# Side-chain substitutions in a minibinder against a Paenibacillus UPF0102 protein

The target is UPF0102 protein DFQ01_103282 from Paenibacillus.

Target sequence: MIRPKRSRIETGRLGEEAAAAYLATAGYRILSRNWRCKAGEMDIAAEHNGTLVIVEVRTRTLGSSSAFGMAVESIDARKAYKVRLVAEAYIQSNKLYNMPVRCDAITVTLAQDGTAADITQLQGVF

Starting binder: QKSVSEVAKVLLKKGLINEEGKEDFSKYLKPETVEVILSVIEIVLKKKGYKNPEKIIEALEEILR

Co-folded model of the target and the binder:
Amino acid sequence: MIRPKRSRIETGRLGEEAAAAYLATAGYRILSRNWRCKAGEMDIAAEHNGTLVIVEVRTRTLGSSSAFGMAVESIDARKAYKVRLVAEAYIQSNKLYNMPVRCDAITVTLAQDGTAADITQLQGVF
Amino acid sequence: QKSVSEVAKVLLKKGLINEEGKEDFSKYLKPETVEVILSVIEIVLKKKGYKNPEKIIEALEEILR
């Protein structure tokens, strides 16, 4: 059975829904999604046991050559710096001073039918 | 199916909706959004060792209680 190809925007949207659901079932409280500032955009901000957790979501489709490499791209210092800049802006804008802050990645692997085949959370990688 | 509707109700009650949740119910009514959320719940249940998928609603309510 062959399904029409999903757009990159739709794939990303489903991946973010999956990540939010995963965090909620793990006891995280979702504070914000797709928050923007001059320094960039953040996918999910959540609270867990008094810690502010900023999450970057990366989504790939299982068996797709075009999406295969993007979800496993390395995390370098430039990316980590940008993620932390946005996290600092979020803290200031929402007055969340004195909270420990952690910046995580979640990689979501979608099956061709759009359901989640795998979710991996890497804590503190930024 | 009936279990899908009950899962949607639990997700709404547990605040998977943003702070403006009542204005954005349409995303939780889309079939593909419900299906991806259900698949995530199945992954979480397997990681926690649940072996009986027919008990998904019960397990979900325990996790999200």

All structures and binding changes described here are computed predictions, not measurements.

## 1. K30R and E35K

With K30R and E35K in place, predicted binding is about the same as for the starting design, our first baseline. Binder loop position 30 still holds a positive charge near target Arg13. In the binder's third helix, Lys35 packs against target Thr115 and hydrogen-bonds to the Asp113 backbone, without evident benefit.

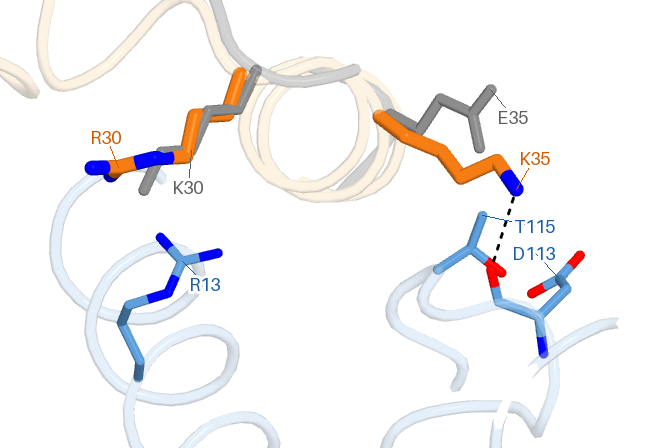
E35K and K30R near target Arg13, Asp113 and Thr115, with old side chains gray, new ones orange and target residues blue. Here and below, any dashes link polar atoms that lie close in one sampled model; the text goes by what most predictions agree on, which may be fewer bonds.

## 2. I37D

The I37D mutant is expected to bind far more loosely than the baseline. Ile37, in the binder's third helix, rests on target Ala21; with aspartate, the binder cannot be placed reliably. Burying a charge against a methyl group is probably too costly.

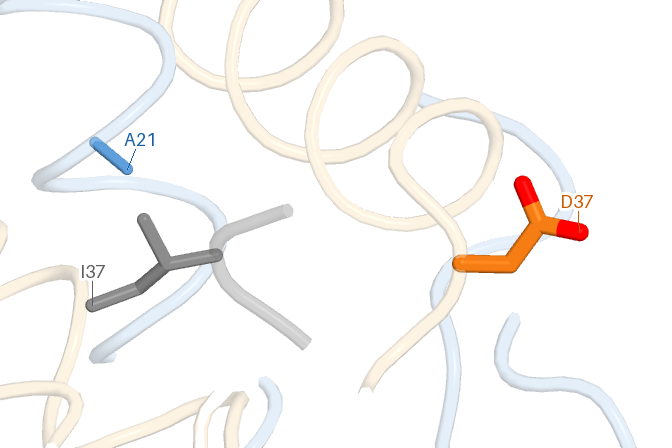
I37D laid onto the earlier pose, beside target Ala21.

## 3. E32D

E32D appears inconsequential for predicted binding. The shorter binder loop residue keeps its salt bridge to target Arg13 and its packing on Leu14. It also lies near the like-charged target Glu10, perhaps offsetting a new contact between binder Val36 and target Leu14.

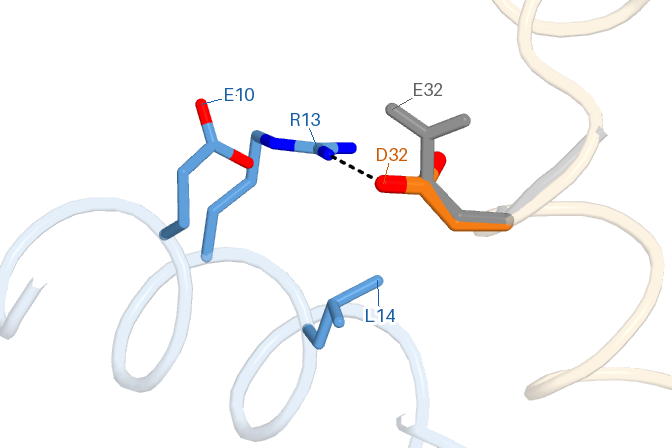
E32D with target Glu10, Arg13 and Leu14.

## 4. K27L, E35M and S39T

Introducing K27L, E35M and S39T lowers predicted affinity. Binder Leu27 removes a positive charge near target Arg33, Met35 packs on target Thr115, and Thr39 preserves serine's contacts, including a hydrogen bond to the target's Ala116 backbone. These changes look harmless, so the contacts leave the loss unexplained.

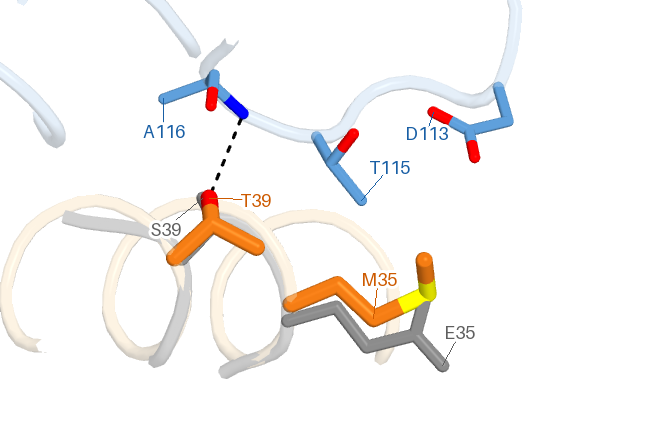
S39T and E35M near target Asp113, Thr115 and Ala116.

## 5. D24Y

My read on D24Y is a large predicted gain in affinity. Asp24, in the binder's second helix, makes no lasting contact, whereas tyrosine lies against target Ala20, Ala24 and Ile30. Small alanines leave room for a ring to cover nonpolar surface, which probably contributes to the gain.

The pose also shifts, bringing binder Ile17, Glu20 and Phe25 onto target Thr25, Arg29 and Ala21, respectively. Binder Lys30 leaves the like-charged target Arg13, and binder Glu32 loses target Leu14. This mutant becomes the baseline.

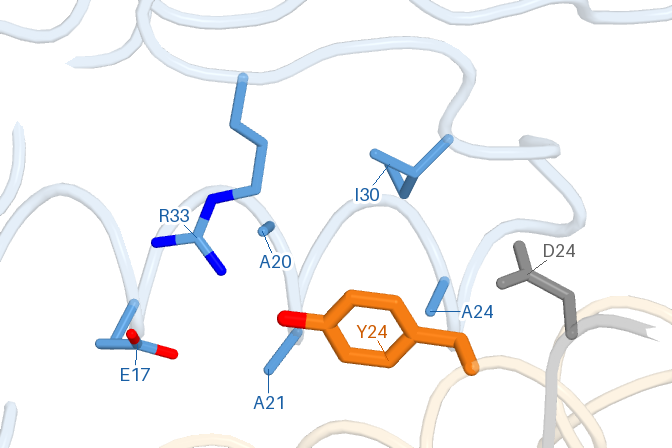
D24Y, with the old binder laid onto the new pose, near target Ala20, Ala24 and Ile30.

## 6. L16V and V44A

The L16V and V44A mutant shows a predicted affinity gain. Binder loop position 16 only grazes target Thr25 either way. In the third helix, Ala44 keeps target Thr25 but gives up Tyr22, while binder Lys47 now packs on that tyrosine and Lys48 hydrogen-bonds to the target's Thr25 backbone. Less bulk may let the helix settle, though neither substitution is tested alone. Both join the baseline.

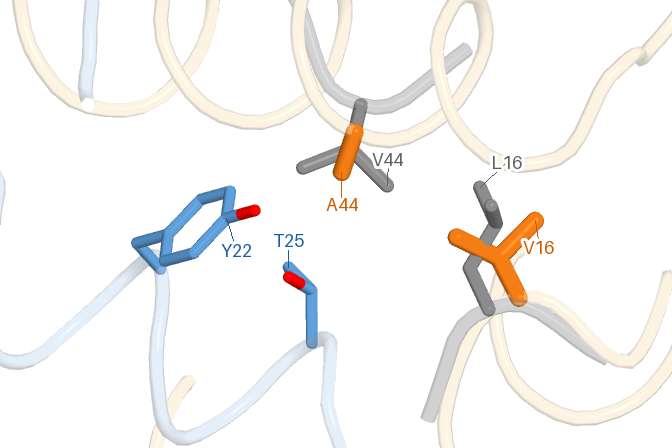
V44A and L16V near target Tyr22 and Thr25.

## 7. E20Q, Y24W and K47V

With E20Q, Y24W and K47V in place, predicted binding is far weaker than for the baseline. Binder Gln20 and Trp24 keep their predecessors' packing partners. Val47, however, cannot make lysine's hydrogen bonds to target Tyr22 and the Ile119 backbone. That loss is a plausible cause, but the other substitutions may contribute.

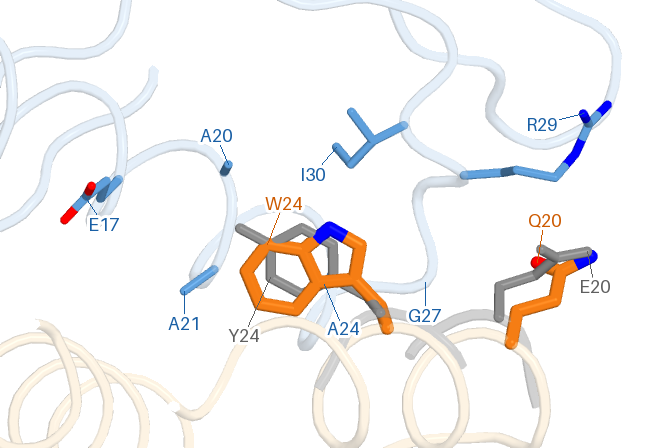
Y24W and E20Q near target Ala20, Ala21, Ala24, Arg29 and Ile30.

## 8. Y24F and F25Y

The Y24F and F25Y mutant is expected to bind far more loosely. In effect, a hydroxyl moves between neighboring binder rings. Phe24 loses target Ile30, while Tyr25 trades packing on target Ala21, Ala24 and Thr25 for a hydrogen bond to Thr25. The new bond apparently cannot repay the lost packing.

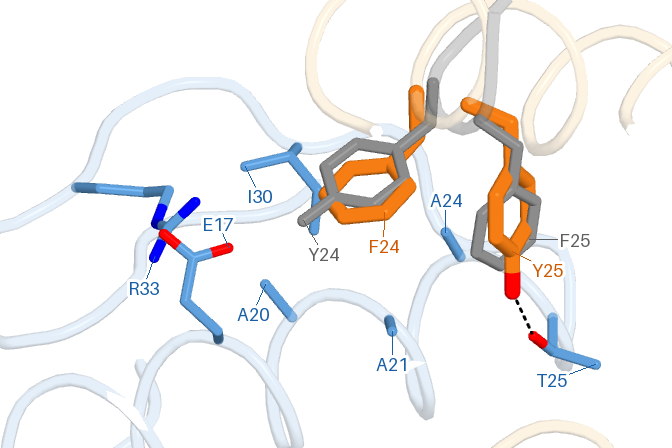
Y24F and F25Y near target Ala21, Ala24, Thr25 and Ile30.

## 9. F25I, E35Y and K48H

Together, F25I, E35Y and K48H appear highly detrimental to predicted binding. Binder Ile25, shorter and branched, loses phenylalanine's hold on the target helix. His48 drops the hydrogen bond to the target's Thr25 backbone, and Tyr35 merely brushes target Thr115, as glutamate does. Either loss could matter.

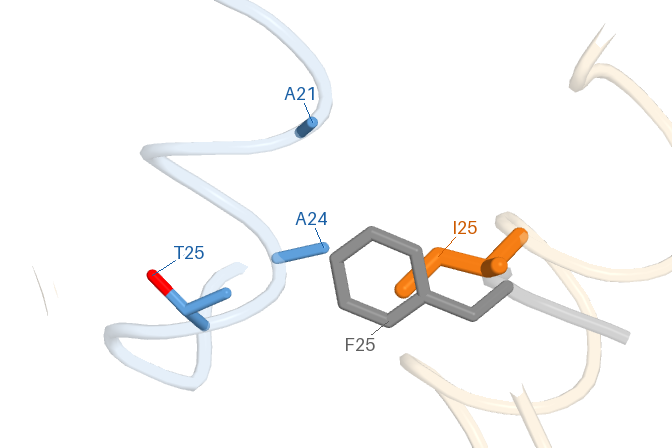
F25I beside target Ala21, Ala24 and Thr25.

## 10. I43L

Introducing I43L leaves predicted affinity essentially unchanged. Both isomers, on the binder's third helix, pack along target Ala116, Ala117, Asp118 and Ile119. This site seems to accept nonpolar bulk with either branching pattern. The baseline keeps isoleucine.

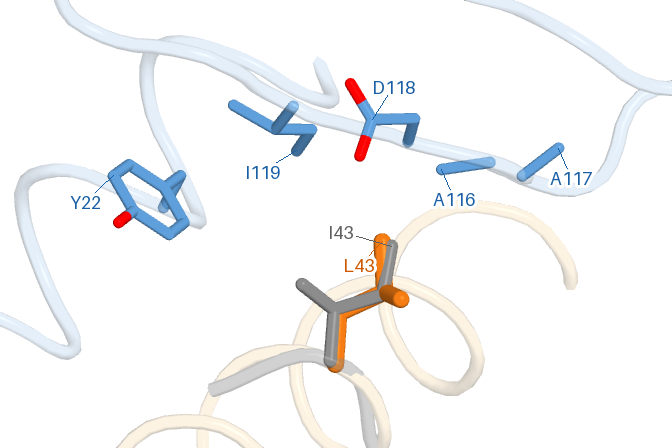
I43L against target Tyr22 and Ala116 through Ile119.

## 11. K48Q

For K48Q, the prediction points to a loss in affinity. Binder Lys48 hydrogen-bonds to the backbone of target Thr25, near the end of a helix, where exposed carbonyls welcome a positive donor. Shorter, neutral glutamine hardly reaches it, suggesting that length and charge matter. Binder Tyr24 and Phe25 also lose some packing.

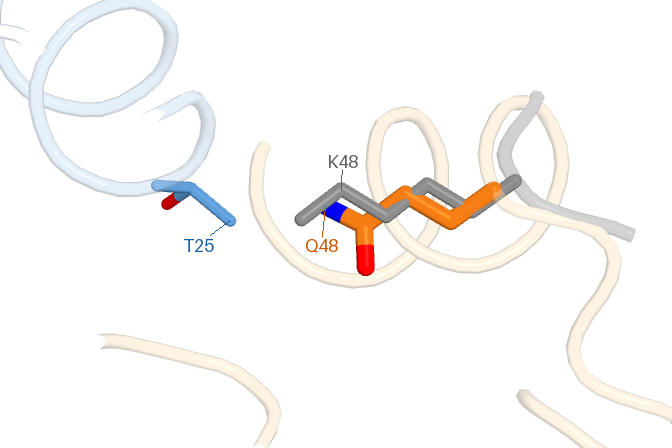
K48Q beside target Thr25.

## 12. G21D, F25E and V36A

The G21D, F25E and V36A mutant shows a large predicted affinity loss, and no dependable pose emerges. In the baseline, binder Gly21 skims target Ala24, Phe25 covers the adjoining helix surface, and Val36 packs on target Leu14 and Ala18. Adding two carboxylates beside largely nonpolar surface while trimming a hydrophobic contact offers several inseparable explanations.

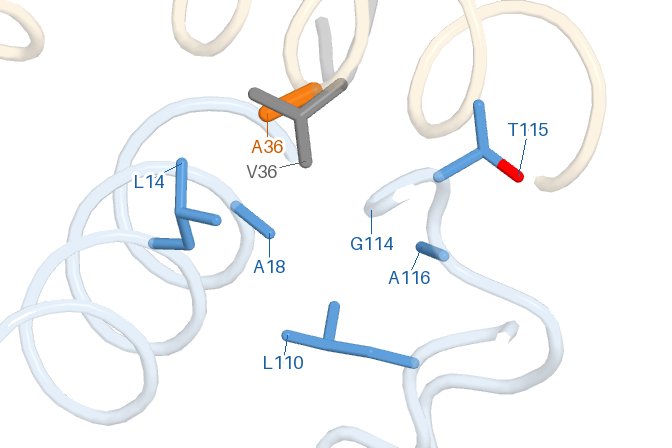
V36A with target Leu14, Ala18 and nearby residues.

## 13. A44I

With A44I in place, predicted binding is weaker than for the baseline. Isoleucine adds a contact with target Tyr22, but binder Lys47 stops packing on that ring, and binder Phe25 loses target Ala24 and Thr25. With binder Val40 one helical turn away, the extra bulk may push neighbors off the surface.

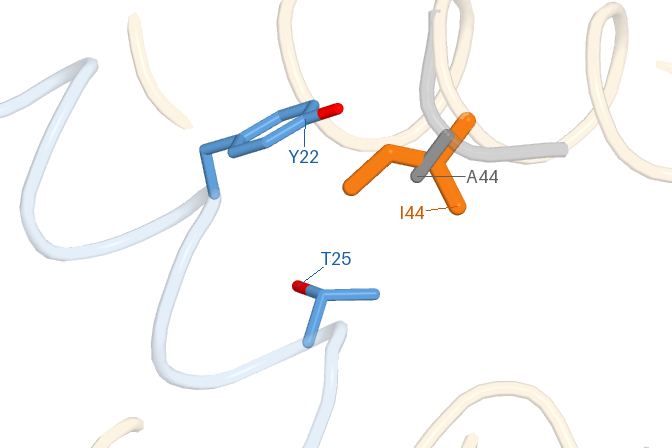
A44I beside target Tyr22 and Thr25.

## 14. I17P, K47I and K48I

The I17P, K47I and K48I mutant is expected to bind far more loosely, and its placement is uncertain. Isoleucine side chains cannot supply the binder lysines' hydrogen bonds to target Tyr22, Ile119 and Thr25. Proline may also distort the binder loop where Ile17 meets target Thr25.

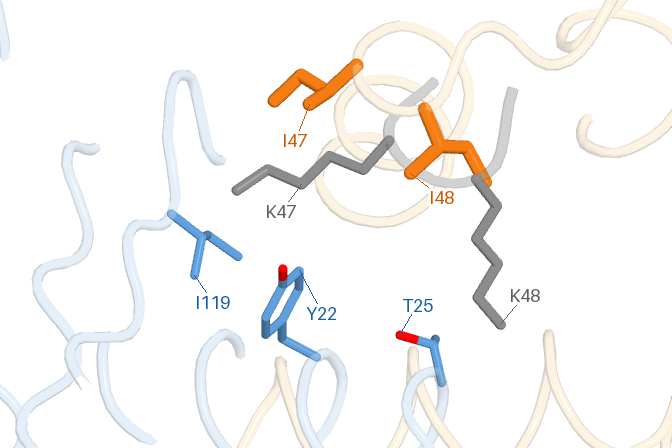
K47I and K48I laid onto the earlier pose, near target Tyr22, Thr25 and Ile119.

## 15. F25Y

F25Y alone appears highly detrimental to predicted binding. Binder Tyr25 hydrogen-bonds to target Thr25 and the Ala21 backbone, but of phenylalanine's packing partners it keeps only Ala21. Accommodating the hydroxyl probably displaces the ring. This substitution could be enough to explain mutant 8, so the effect of Y24F remains unknown.

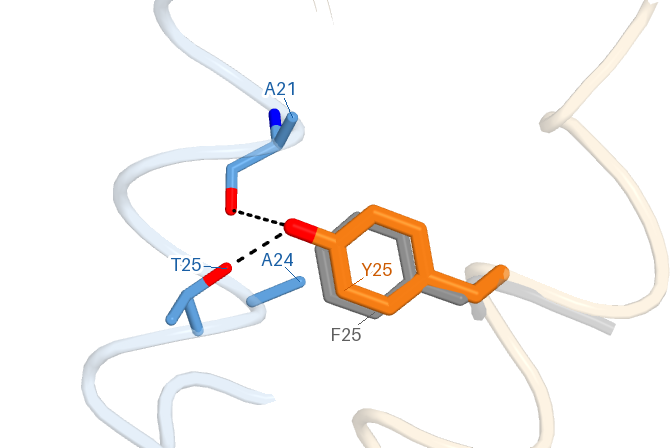
F25Y beside target Ala21, Ala24 and Thr25.

## 16. T33N, V40A and A44V

Introducing T33N, V40A and A44V raises predicted affinity. Binder loop residue Asn33 adds a hydrogen bond to target Glu17. Ala40 keeps only target Ala18, giving up Ala21, Tyr22 and Ile119, while the restored Val44 and neighboring Ile43 both reach target Tyr22.

Shrinking binder position 40 may make room for bulk at 44, although the new hydrogen bond could also explain the gain. All three substitutions enter the baseline.

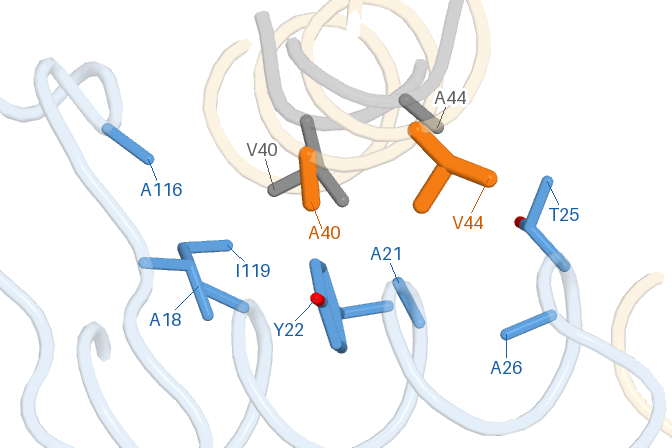
V40A and A44V near target Ala18, Ala21, Tyr22, Thr25 and Ile119.

## 17. Y28R

My read on Y28R is no real difference in predicted affinity. Tyr28, in the binder's second helix, only brushes target Arg33. Arginine forms a salt bridge with target Glu17, but sits near the positive Arg33, and binder Asn33 loses its hydrogen bond to Glu17. These effects may cancel, and the baseline stands.

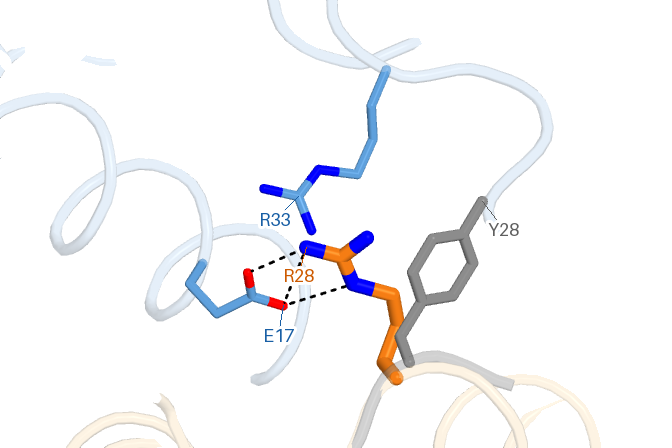
Y28R with target Glu17 and Arg33.

## 18. F25M and K48R

The F25M and K48R mutant is predicted to be on par with the baseline. Flexible, nonpolar binder Met25 packs on target Ala24 and Thr25, and Arg48 retains the hydrogen bond to the Thr25 backbone. Binder Leu29 gains packing as Tyr24 loses some. Both substitutions preserve the original chemical character, which may explain the tolerance, but neither is kept.

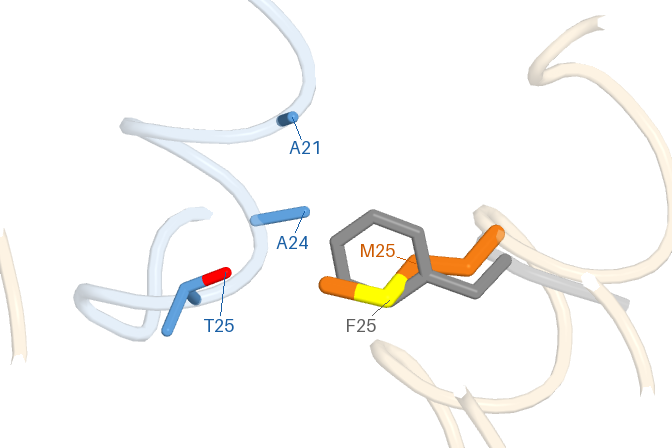
F25M beside target Ala21, Ala24 and Thr25.

## The resulting design and the target's preferences

Mutant 16 is the best design overall, with a confidently modelled interface and far stronger predicted binding than the start. It carries L16V, D24Y, T33N and V40A, with position 44 back at valine.

Final binder: QKSVSEVAKVLLKKGVINEEGKEYFSKYLKPENVEVILSAIEIVLKKKGYKNPEKIIEALEEILR

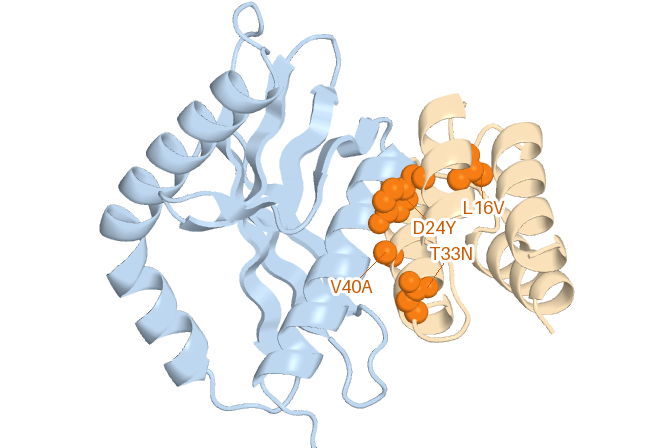
The final complex, with the target pale blue, the binder pale orange and side chains that differ from the start as orange spheres.

The predictions favor nonpolar coverage of the target helix from Leu14 to Thr25. The clearest gain comes from binder Tyr24, which covers target Ala20, Ala24 and Ile30 and, in the final design, hydrogen-bonds to Arg33. Binder position 25 suits phenylalanine, or methionine in the combination tried. Binder Val36 and Ile37 continue the hydrophobic face, and position 43 accepts isoleucine or leucine against target Ala116 through Ile119. Binder positions 40 and 44 seem to do best with one alanine and one valine.

Around this face, the favored design places hydrogen bonds from binder Asn33 to target Glu17, Ser39 to the Ala116 backbone, Lys47 to Tyr22 and the Ile119 backbone, and Lys48 to the Thr25 backbone. A long, positive side chain seems preferred at 48.

The predictions argue against aspartate at binder position 37, tyrosine at 25, glutamine at 48, and isoleucine at 44 alongside Val40. Replacing Lys47 with a nonpolar residue also looks risky, though it is tested only in combinations. An added hydrogen bond or salt bridge is not expected to help when it displaces good existing contacts.